Minibinder design against RidA

The target is RidA, a bacterial enamine deaminase. The binding site takes in its N-terminal strand, the loop and helix that follow, an arginine-rich helix with its trailing loop, and a patch near the C-terminus.

Target sequence: MTQRHTINPDGLFDSLQYGFSQAMMVEGGRRLLLSGQVGVDENEKTVEGGIGAQTVKALDNIDYLLKQAGGDLSHVVMLRIYIAEAARDDQRPITEALRRAFPSNPPPSSWIIVTGLSLPEWLIEIEAEAVLP

The starting design is a minibinder of 66 residues with two helices: GEAEKKAKKAALEIIKERQLHYSDIIFELGPKKERTEEEEALYKASKAIVKALNKVYEIVYNALYN

Modelled complex:
Amino acid sequence: MTQRHTINPDGLFDSLQYGFSQAMMVEGGRRLLLSGQVGVDENEKTVEGGIGAQTVKALDNIDYLLKQAGGDLSHVVMLRIYIAEAARDDQRPITEALRRAFPSNPPPSSWIIVTGLSLPEWLIEIEAEAVLP
Amino acid sequence: GEAEKKAKKAALEIIKERQLHYSDIIFELGPKKERTEEEEALYKASKAIVKALNKVYEIVYNALYN
Repeated sequence: MTQRHTINPDGLFDSLQYGFSQAMMVEGGRRLLLSGQVGVDENEKTVEGGIGAQTVKALDNIDYLLKQAGGDLSHVVMLRIYIAEAARDDQRPITEALRRAFPSNPPPSSWIIVTGLSLPEWLIEIEAEAVLP
Repeated sequence: GEAEKKAKKAALEIIKERQLHYSDIIFELGPKKERTEEEEALYKASKAIVKALNKVYEIVYNALYN
């Protein structure tokens, strides 16, 4: 039996407007832990279009990986989002992508500014955890 | 059964579409420094609707996987 529910109490700021829940309780299921994904294709070529395009691509890579395990983005229960310092002032495209990818019961997430990622053109890396039935 | 699971998946898609509609309103109106009286009412209503739809989605989602 797999159960989950989000927790978004009035005593905390409204994170849903930014595309994430304050908490998610999960009972049962199979945990899938994914390596952090960046905005690259299968040949490690970084997509054009800045942080917005890279976020969409990273989420598409997460969805693709989940599909290999019989899941999809709806099974994501946690995101850790690492944003390169160079892009710290350009975060609205991240919110837009998250709202599109997780329109309902979005997973909780942390958004962390880092000095940089493994290559200088990489602006975002997204680490996901999922629970499959 | 199979028909029941298909109906639940279809319901989840409808809920997601409606939630995205109100989420777009929130996304557009939230950053405004000054919202009109009408915009403020729509903003607050949209936030309440999103919370209600989250509860409905959760019920259907959990039922689908149990």

All structures here are computed, and the effect of each sequence change is inferred from them rather than measured. Each variant is made from the baseline, the best design up to that point, and compared with it. Substitutions are always in the binder.

The first variant combines Asp24Glu, Tyr61Phe and Asn66Thr. Asp24, in helix 1, forms salt bridges with target Arg99 and Arg100. Tyr61, in helix 2, rests against target Arg4 and Ser74 and hydrogen-bonds to the Ser74 backbone, while the terminal Asn66 contacts target Met1 and bonds to the Thr2 backbone. The set is predicted to make little difference to binding, so the baseline stays. Glu24 keeps only the Arg99 bridge and both backbone bonds go, but new contacts from binder Tyr65 to the target's N-terminus may compensate.

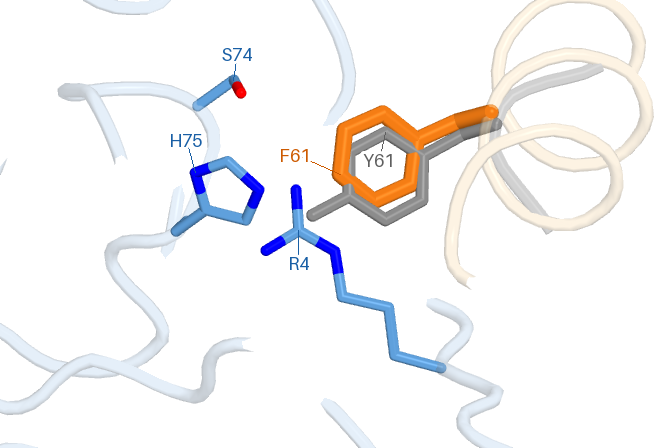
Tyr61Phe beside target Arg4, Ser74 and His75, with the old side chain gray, the new one orange and target residues blue. Only one of the repeated predictions is pictured each time, with dashes for its possible hydrogen bonds; the text goes by what most predictions agree on, which may be fewer bonds.

Next come Gln19Leu, Tyr61Lys and Asn62Asp. Gln19, in helix 1, lies against target Pro103 and hydrogen-bonds to Ser104. Tyr61 meets target Arg4 and Ser74, and its neighbor Asn62 touches target Gln3 and bonds to the Arg4 backbone. The predicted outcome is a greatly destabilized complex. The binder cannot be placed reliably, so no contacts point to a cause. Possibly lysine is repelled by target Arg4, or aspartate fails to replace the hydrogen-bond donor of asparagine.

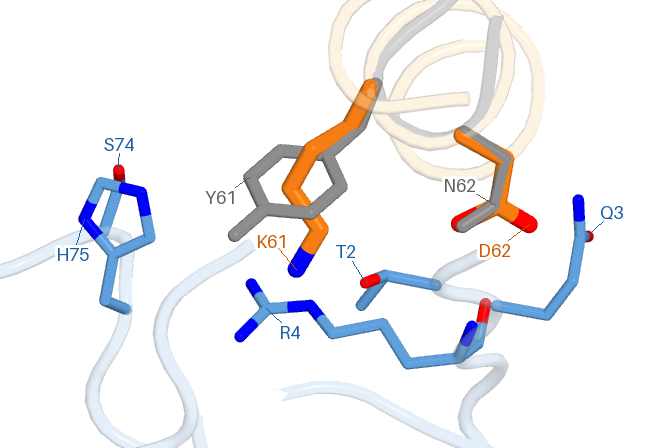
Tyr61Lys and Asn62Asp, laid onto the baseline's pose, near target Gln3, Arg4 and Ser74.

Another variant joins Pro31Asp and Glu34Asp with Tyr61Phe. Pro31, at the end of helix 1, only grazes target Arg92, Glu34 sits in a loop without lasting target contact, and Tyr61 bonds to the target's Ser74 backbone. Set against the baseline, this is predicted to be an equivalent binder, and it is not kept. Asp31 gains a salt bridge to target Arg92, while Phe61 keeps the ring contacts without the hydrogen bond. These effects may cancel, or each may be small.

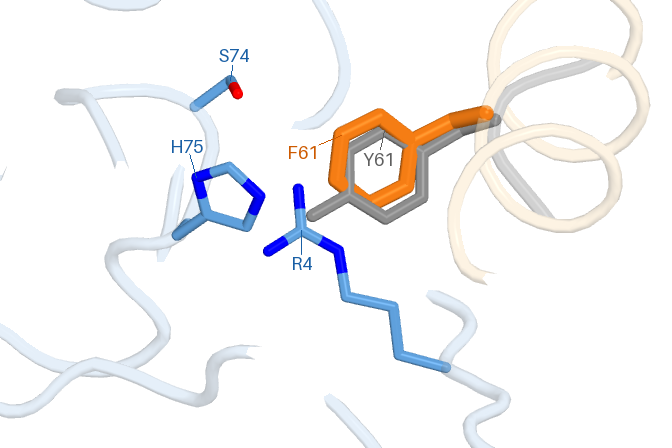
Tyr61Phe with target Arg4, Ser74 and His75.

Asn62Phe alone replaces the amide that bonds to the target's Arg4 backbone with an aromatic ring. Of the two designs, the baseline is the better predicted binder. Phe62 still touches target Gln3 but cannot make that bond, and binder Glu58 and Tyr61 lose their bonds to the backbone of target His5 and Ser74. Asparagine probably helps align this end of the helix with the target strand.

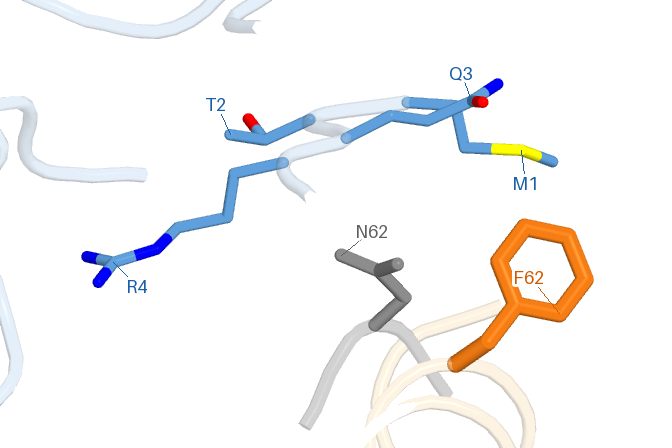
Asn62Phe beside target Met1, Thr2, Gln3 and Arg4.

Lys16Glu, Gln19Asn and Glu58Asp reverse one charge and shorten two side chains. Lys16, in helix 1, leans on target Pro103, and Gln19 on Pro103 and Ser104. Glu58, in helix 2, bonds to the backbone of target His5 and Thr6. In the prediction this is neutral for binding, and the baseline stands. Glu16 still meets target Pro103, Asn19 still bonds to target Ser104, and Asp58 bonds to target Thr6 and Asn105. The shorter residues seem to preserve enough of the polar network.

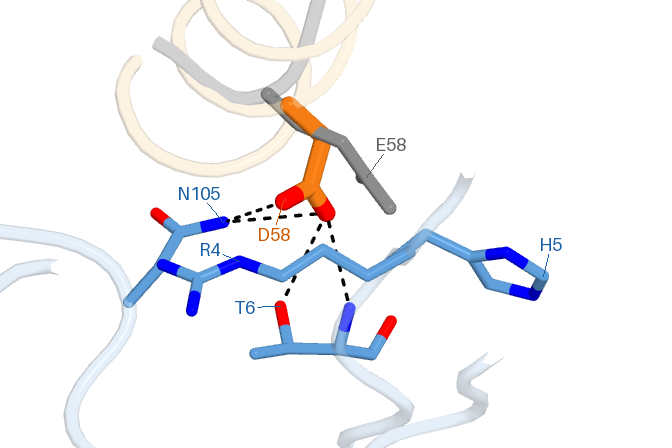
Glu58Asp among target Arg4, His5, Thr6 and Asn105.

Lys16Gln and Phe27Ala both fall in helix 1. Lys16 contacts target Pro103, and the Phe27 ring lies across target Arg92, Thr95, Glu96 and Arg99. The pair destabilizes the modelled complex. Gln16 retains its contact, but Ala27 hardly reaches target Arg99, and the binder loses contacts with target Gln17 and Asp14. The missing ring is the likelier cause, since it covers the nonpolar stems of long charged side chains, although it is not tested alone.

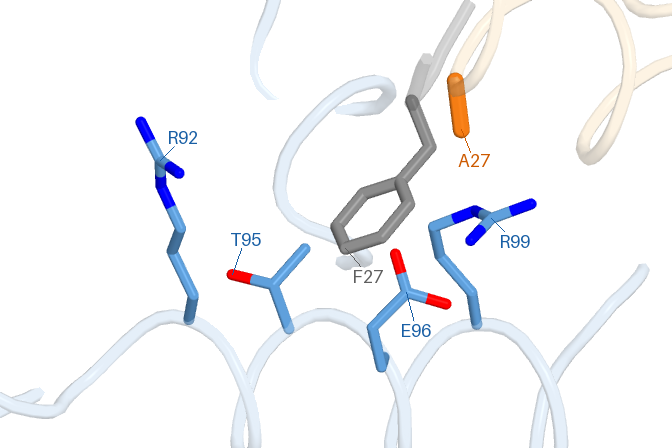
Phe27Ala facing target Arg92, Thr95, Glu96 and Arg99.

Asn62Val puts a small, branched hydrophobic residue where asparagine touches target Gln3 and bonds to the Arg4 backbone. Compared with the baseline, this variant is expected to bind far more weakly. It has no dependable placement on the target. Like phenylalanine, valine offers no side-chain hydrogen bond, and its poor fit to helices may add to the cost.

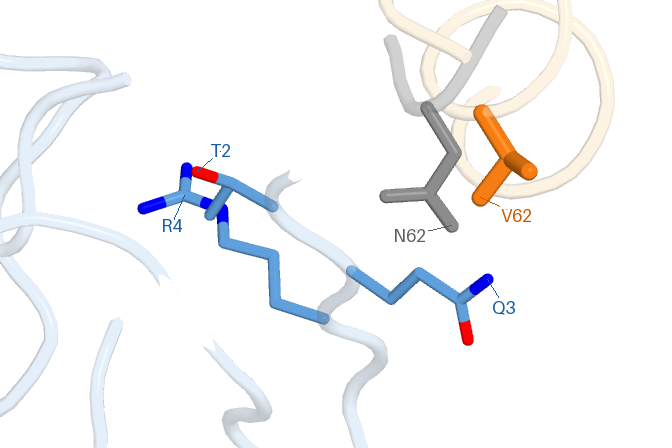
Asn62Val near target Thr2, Gln3 and Arg4.

Tyr65Leu changes the end of helix 2, where tyrosine hydrogen-bonds to target His75 and rests on Pro133. Between baseline and variant, the better predicted binder is the variant, which becomes the new baseline. Leu65 gives up the His75 bond but nestles among target Thr2, Arg4 and Pro133, and binder Tyr61 gains a bond to the side chain of target Ser74. A compact nonpolar fit appears to be worth more here than the hydroxyl's bond.

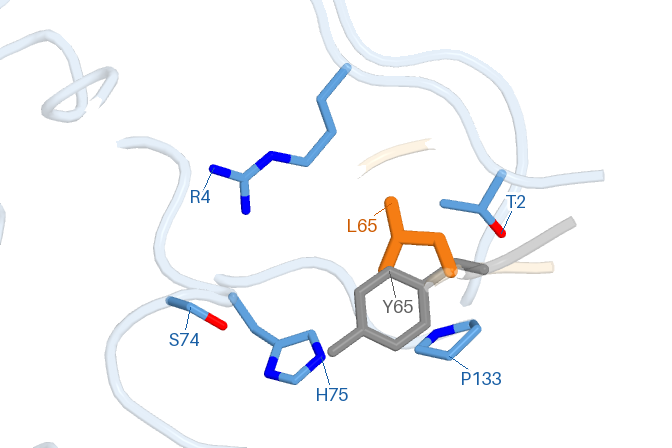
Tyr65Leu among target Thr2, Arg4, His75 and Pro133.

With Leu65 in place, the next variant carries Asp24Lys, Glu58Asp and Asn62Asp. Asp24 pairs with target Arg99 close to the like-charged Glu96, while Glu58 and Asn62 bond to the target backbone from Arg4 to Thr6. The combination is a large predicted loss for binding, and its position on the target is uncertain. Lysine would face the target's arginines, and Asp62 lacks the amide donor. Glu58Asp is less suspect, having been tolerated in another combination.

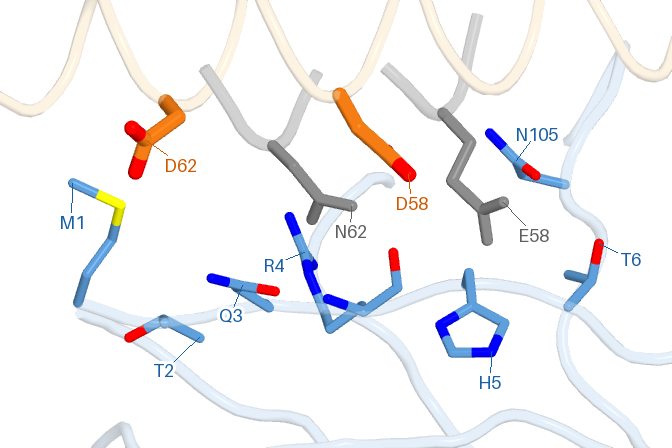
Glu58Asp and Asn62Asp along target Met1 to Thr6, with Asn105.

Ser23Asp comes together with Leu65Ile. Ser23, in helix 1, hydrogen-bonds to target Arg99, and Leu65 sits among target Thr2, Arg4 and Pro133. The computed result is a much less stable complex, with no trustworthy arrangement to inspect. A second carboxylate beside binder Asp24 may be unfavorable despite the nearby arginine, or isoleucine may have an unsuitable shape. The two effects cannot be separated.

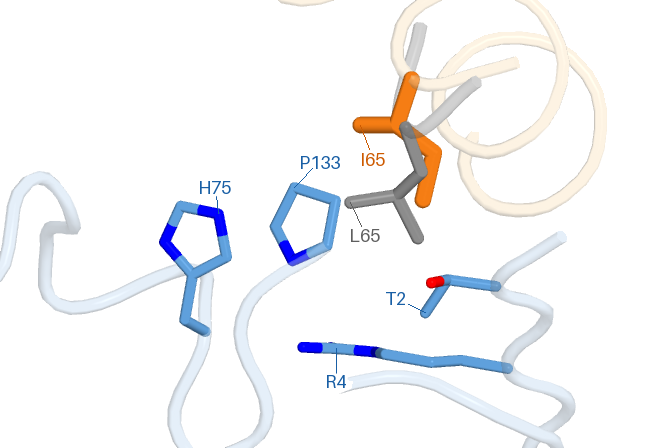
Leu65Ile, laid onto the baseline's pose, near target Thr2, Arg4, His75 and Pro133.

Glu58Leu makes a nonpolar residue of the glutamate that lies against target Arg4 and His5 and bonds to the His5 and Thr6 backbone. Against the baseline, it is a far weaker predicted binder. No reliable complex emerges. The likely reason is that the target strand needs a hydrogen-bond acceptor here, which glutamate and aspartate supply and leucine cannot.

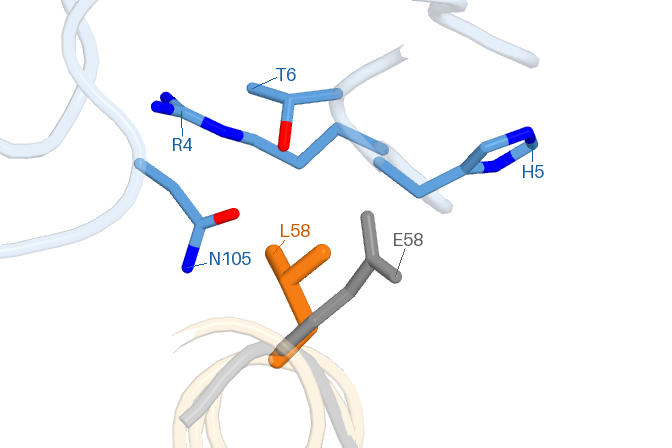
Glu58Leu beside target Arg4, His5, Thr6 and Asn105.

Lys16Met and Pro31Lys move a positive charge along helix 1. Lys16 rests on target Pro103, and Pro31 just brushes target Arg92. Of the two designs, the baseline is predicted to bind far better. The variant's contacts cannot be read with confidence. Repulsion between Lys31 and target Arg92 is plausible, particularly as position 16 has kept its contact through other substitutions, but methionine may share the blame.

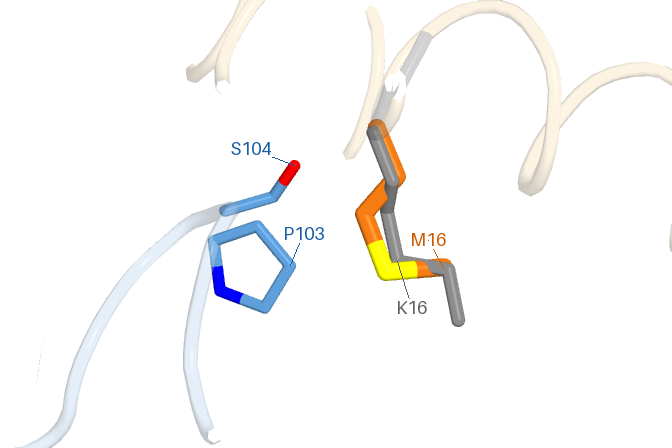
Lys16Met, laid onto the baseline's pose, near target Pro103 and Ser104.

Gln19Asn, Val50Phe and Tyr61His involve separate patches. Gln19 meets target Pro103 and Ser104, Val50 in helix 2 scarcely reaches target Leu16, and Tyr61 lies against target Arg4 and bonds to Ser74. Together they are a predicted gain for binding, and all three enter the baseline. Asn19 bonds to target Ser104 and the Pro103 backbone, Phe50 presses against target Leu16, and His61 keeps the ring contacts and a bond to target Ser74. Some contact with target Gln17 and Asp14 is lost. Covering the hydrophobic Leu16 is an attractive explanation, but no single substitution can be credited.

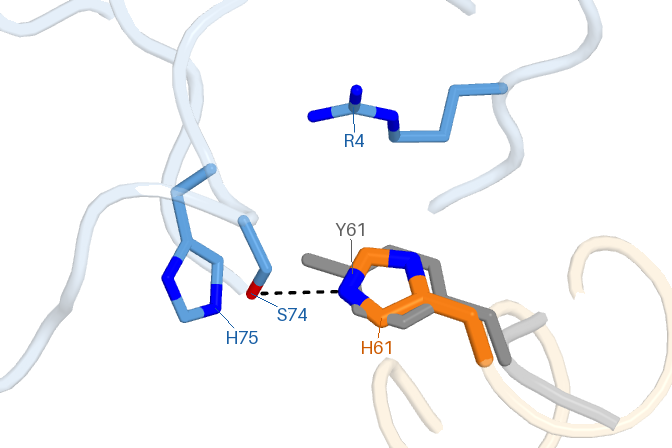
Tyr61His with target Arg4, Ser74 and His75.

Ile15Val and Pro31Glu alter two helix 1 residues at the edge of the interface, in faint contact with target Ser104 and Arg92 respectively. The pair is predicted to stabilize the complex, and both are carried forward. Val15 remains peripheral, while Glu31 forms a salt bridge with target Arg92 and binder Tyr43 regains its bond to target Gln17. The charge pair probably helps. However, aspartate made the same bridge without a net gain, so glutamate's longer reach or the accompanying substitutions may matter too.

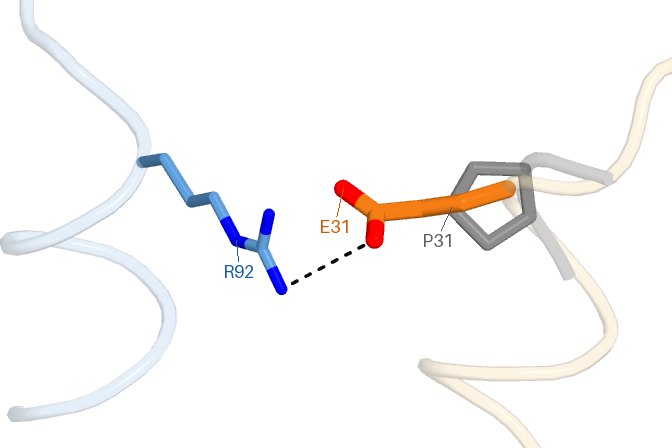
Pro31Glu opposite target Arg92.

Asn19Thr, Phe27Trp and Asn62Lys are tried together. Asn19 bonds to target Ser104, Phe27 covers target Arg92, Thr95 and Arg99, and Asn62 bonds to the target's Arg4 backbone. Relative to the baseline, this variant is computed to be a much weaker binder, and it finds no convincing position. Losing Asn62 could be enough, judging by the single substitutions there, so little can be concluded about threonine or tryptophan.

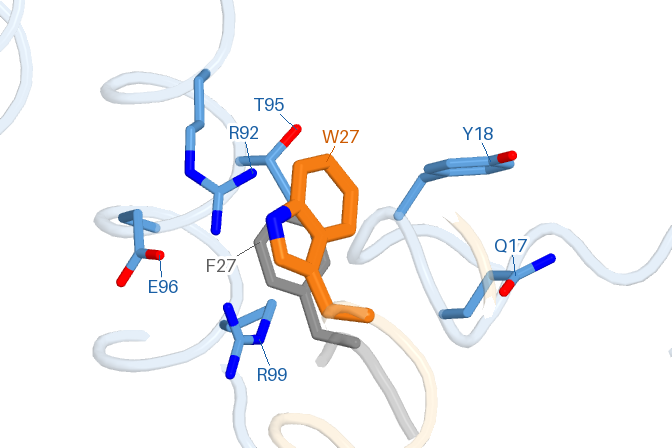
Phe27Trp among target Gln17, Arg92, Thr95 and Arg99.

Leu20Arg, Lys47Arg and Leu65Ile span both helices. Leu20 lies along target Arg100, Lys47 forms a salt bridge with target Asp14, and Leu65 contacts target Thr2, Arg4 and Pro133. Of the two designs, the prediction favors the baseline. Arg47 keeps the bridge, but Arg20 contacts target Pro103 instead of Arg100, and Ile65 no longer reaches target Arg4. Charge repulsion at position 20 and a looser fit at 65 could both contribute.

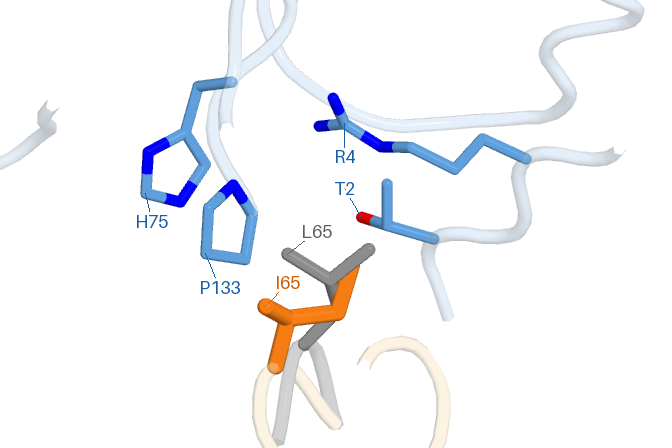
Leu65Ile beside target Thr2, Arg4, His75 and Pro133.

The best design overall carries Ile15Val, Gln19Asn, Pro31Glu, Val50Phe, Tyr61His and Tyr65Leu. It is predicted to bind far better than the starting design, with a confidently modelled interface.

Final sequence: GEAEKKAKKAALEIVKERNLHYSDIIFELGEKKERTEEEEALYKASKAIFKALNKVYEIVHNALLN

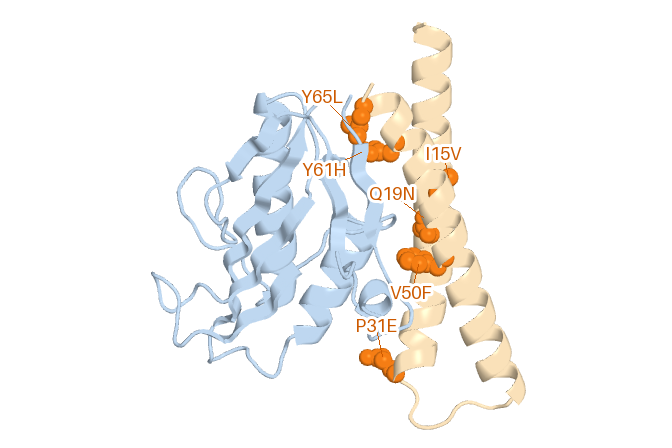
The whole final complex, with the target pale blue, the binder pale orange and side chains that differ from the start as orange spheres.

Against RidA, the predictions favor a binder whose second helix hydrogen-bonds to the backbone of the target's N-terminal strand, through asparagine at 62 and a carboxylate at 58. Nearby, they favor leucine at 65 against target Thr2, Arg4 and Pro133, and accept several rings at 61. On helix 1, they favor phenylalanine at 27 across the target's arginine-rich helix, flanked by serine at 23 and acidic residues at 24 and 31. An amide at 19 for target Ser104 and phenylalanine at 50 over target Leu16 round out the pattern.

Only positions 58, 62 and 65 are tested singly, so the firmest advice is to avoid hydrophobic residues at 58 and 62. With less certainty, the predictions also disfavor other replacements for Asn62, alanine at 27, aspartate at 23, isoleucine at 65, and positive charges at 20, 24, 31 or 61, all of which face target arginines.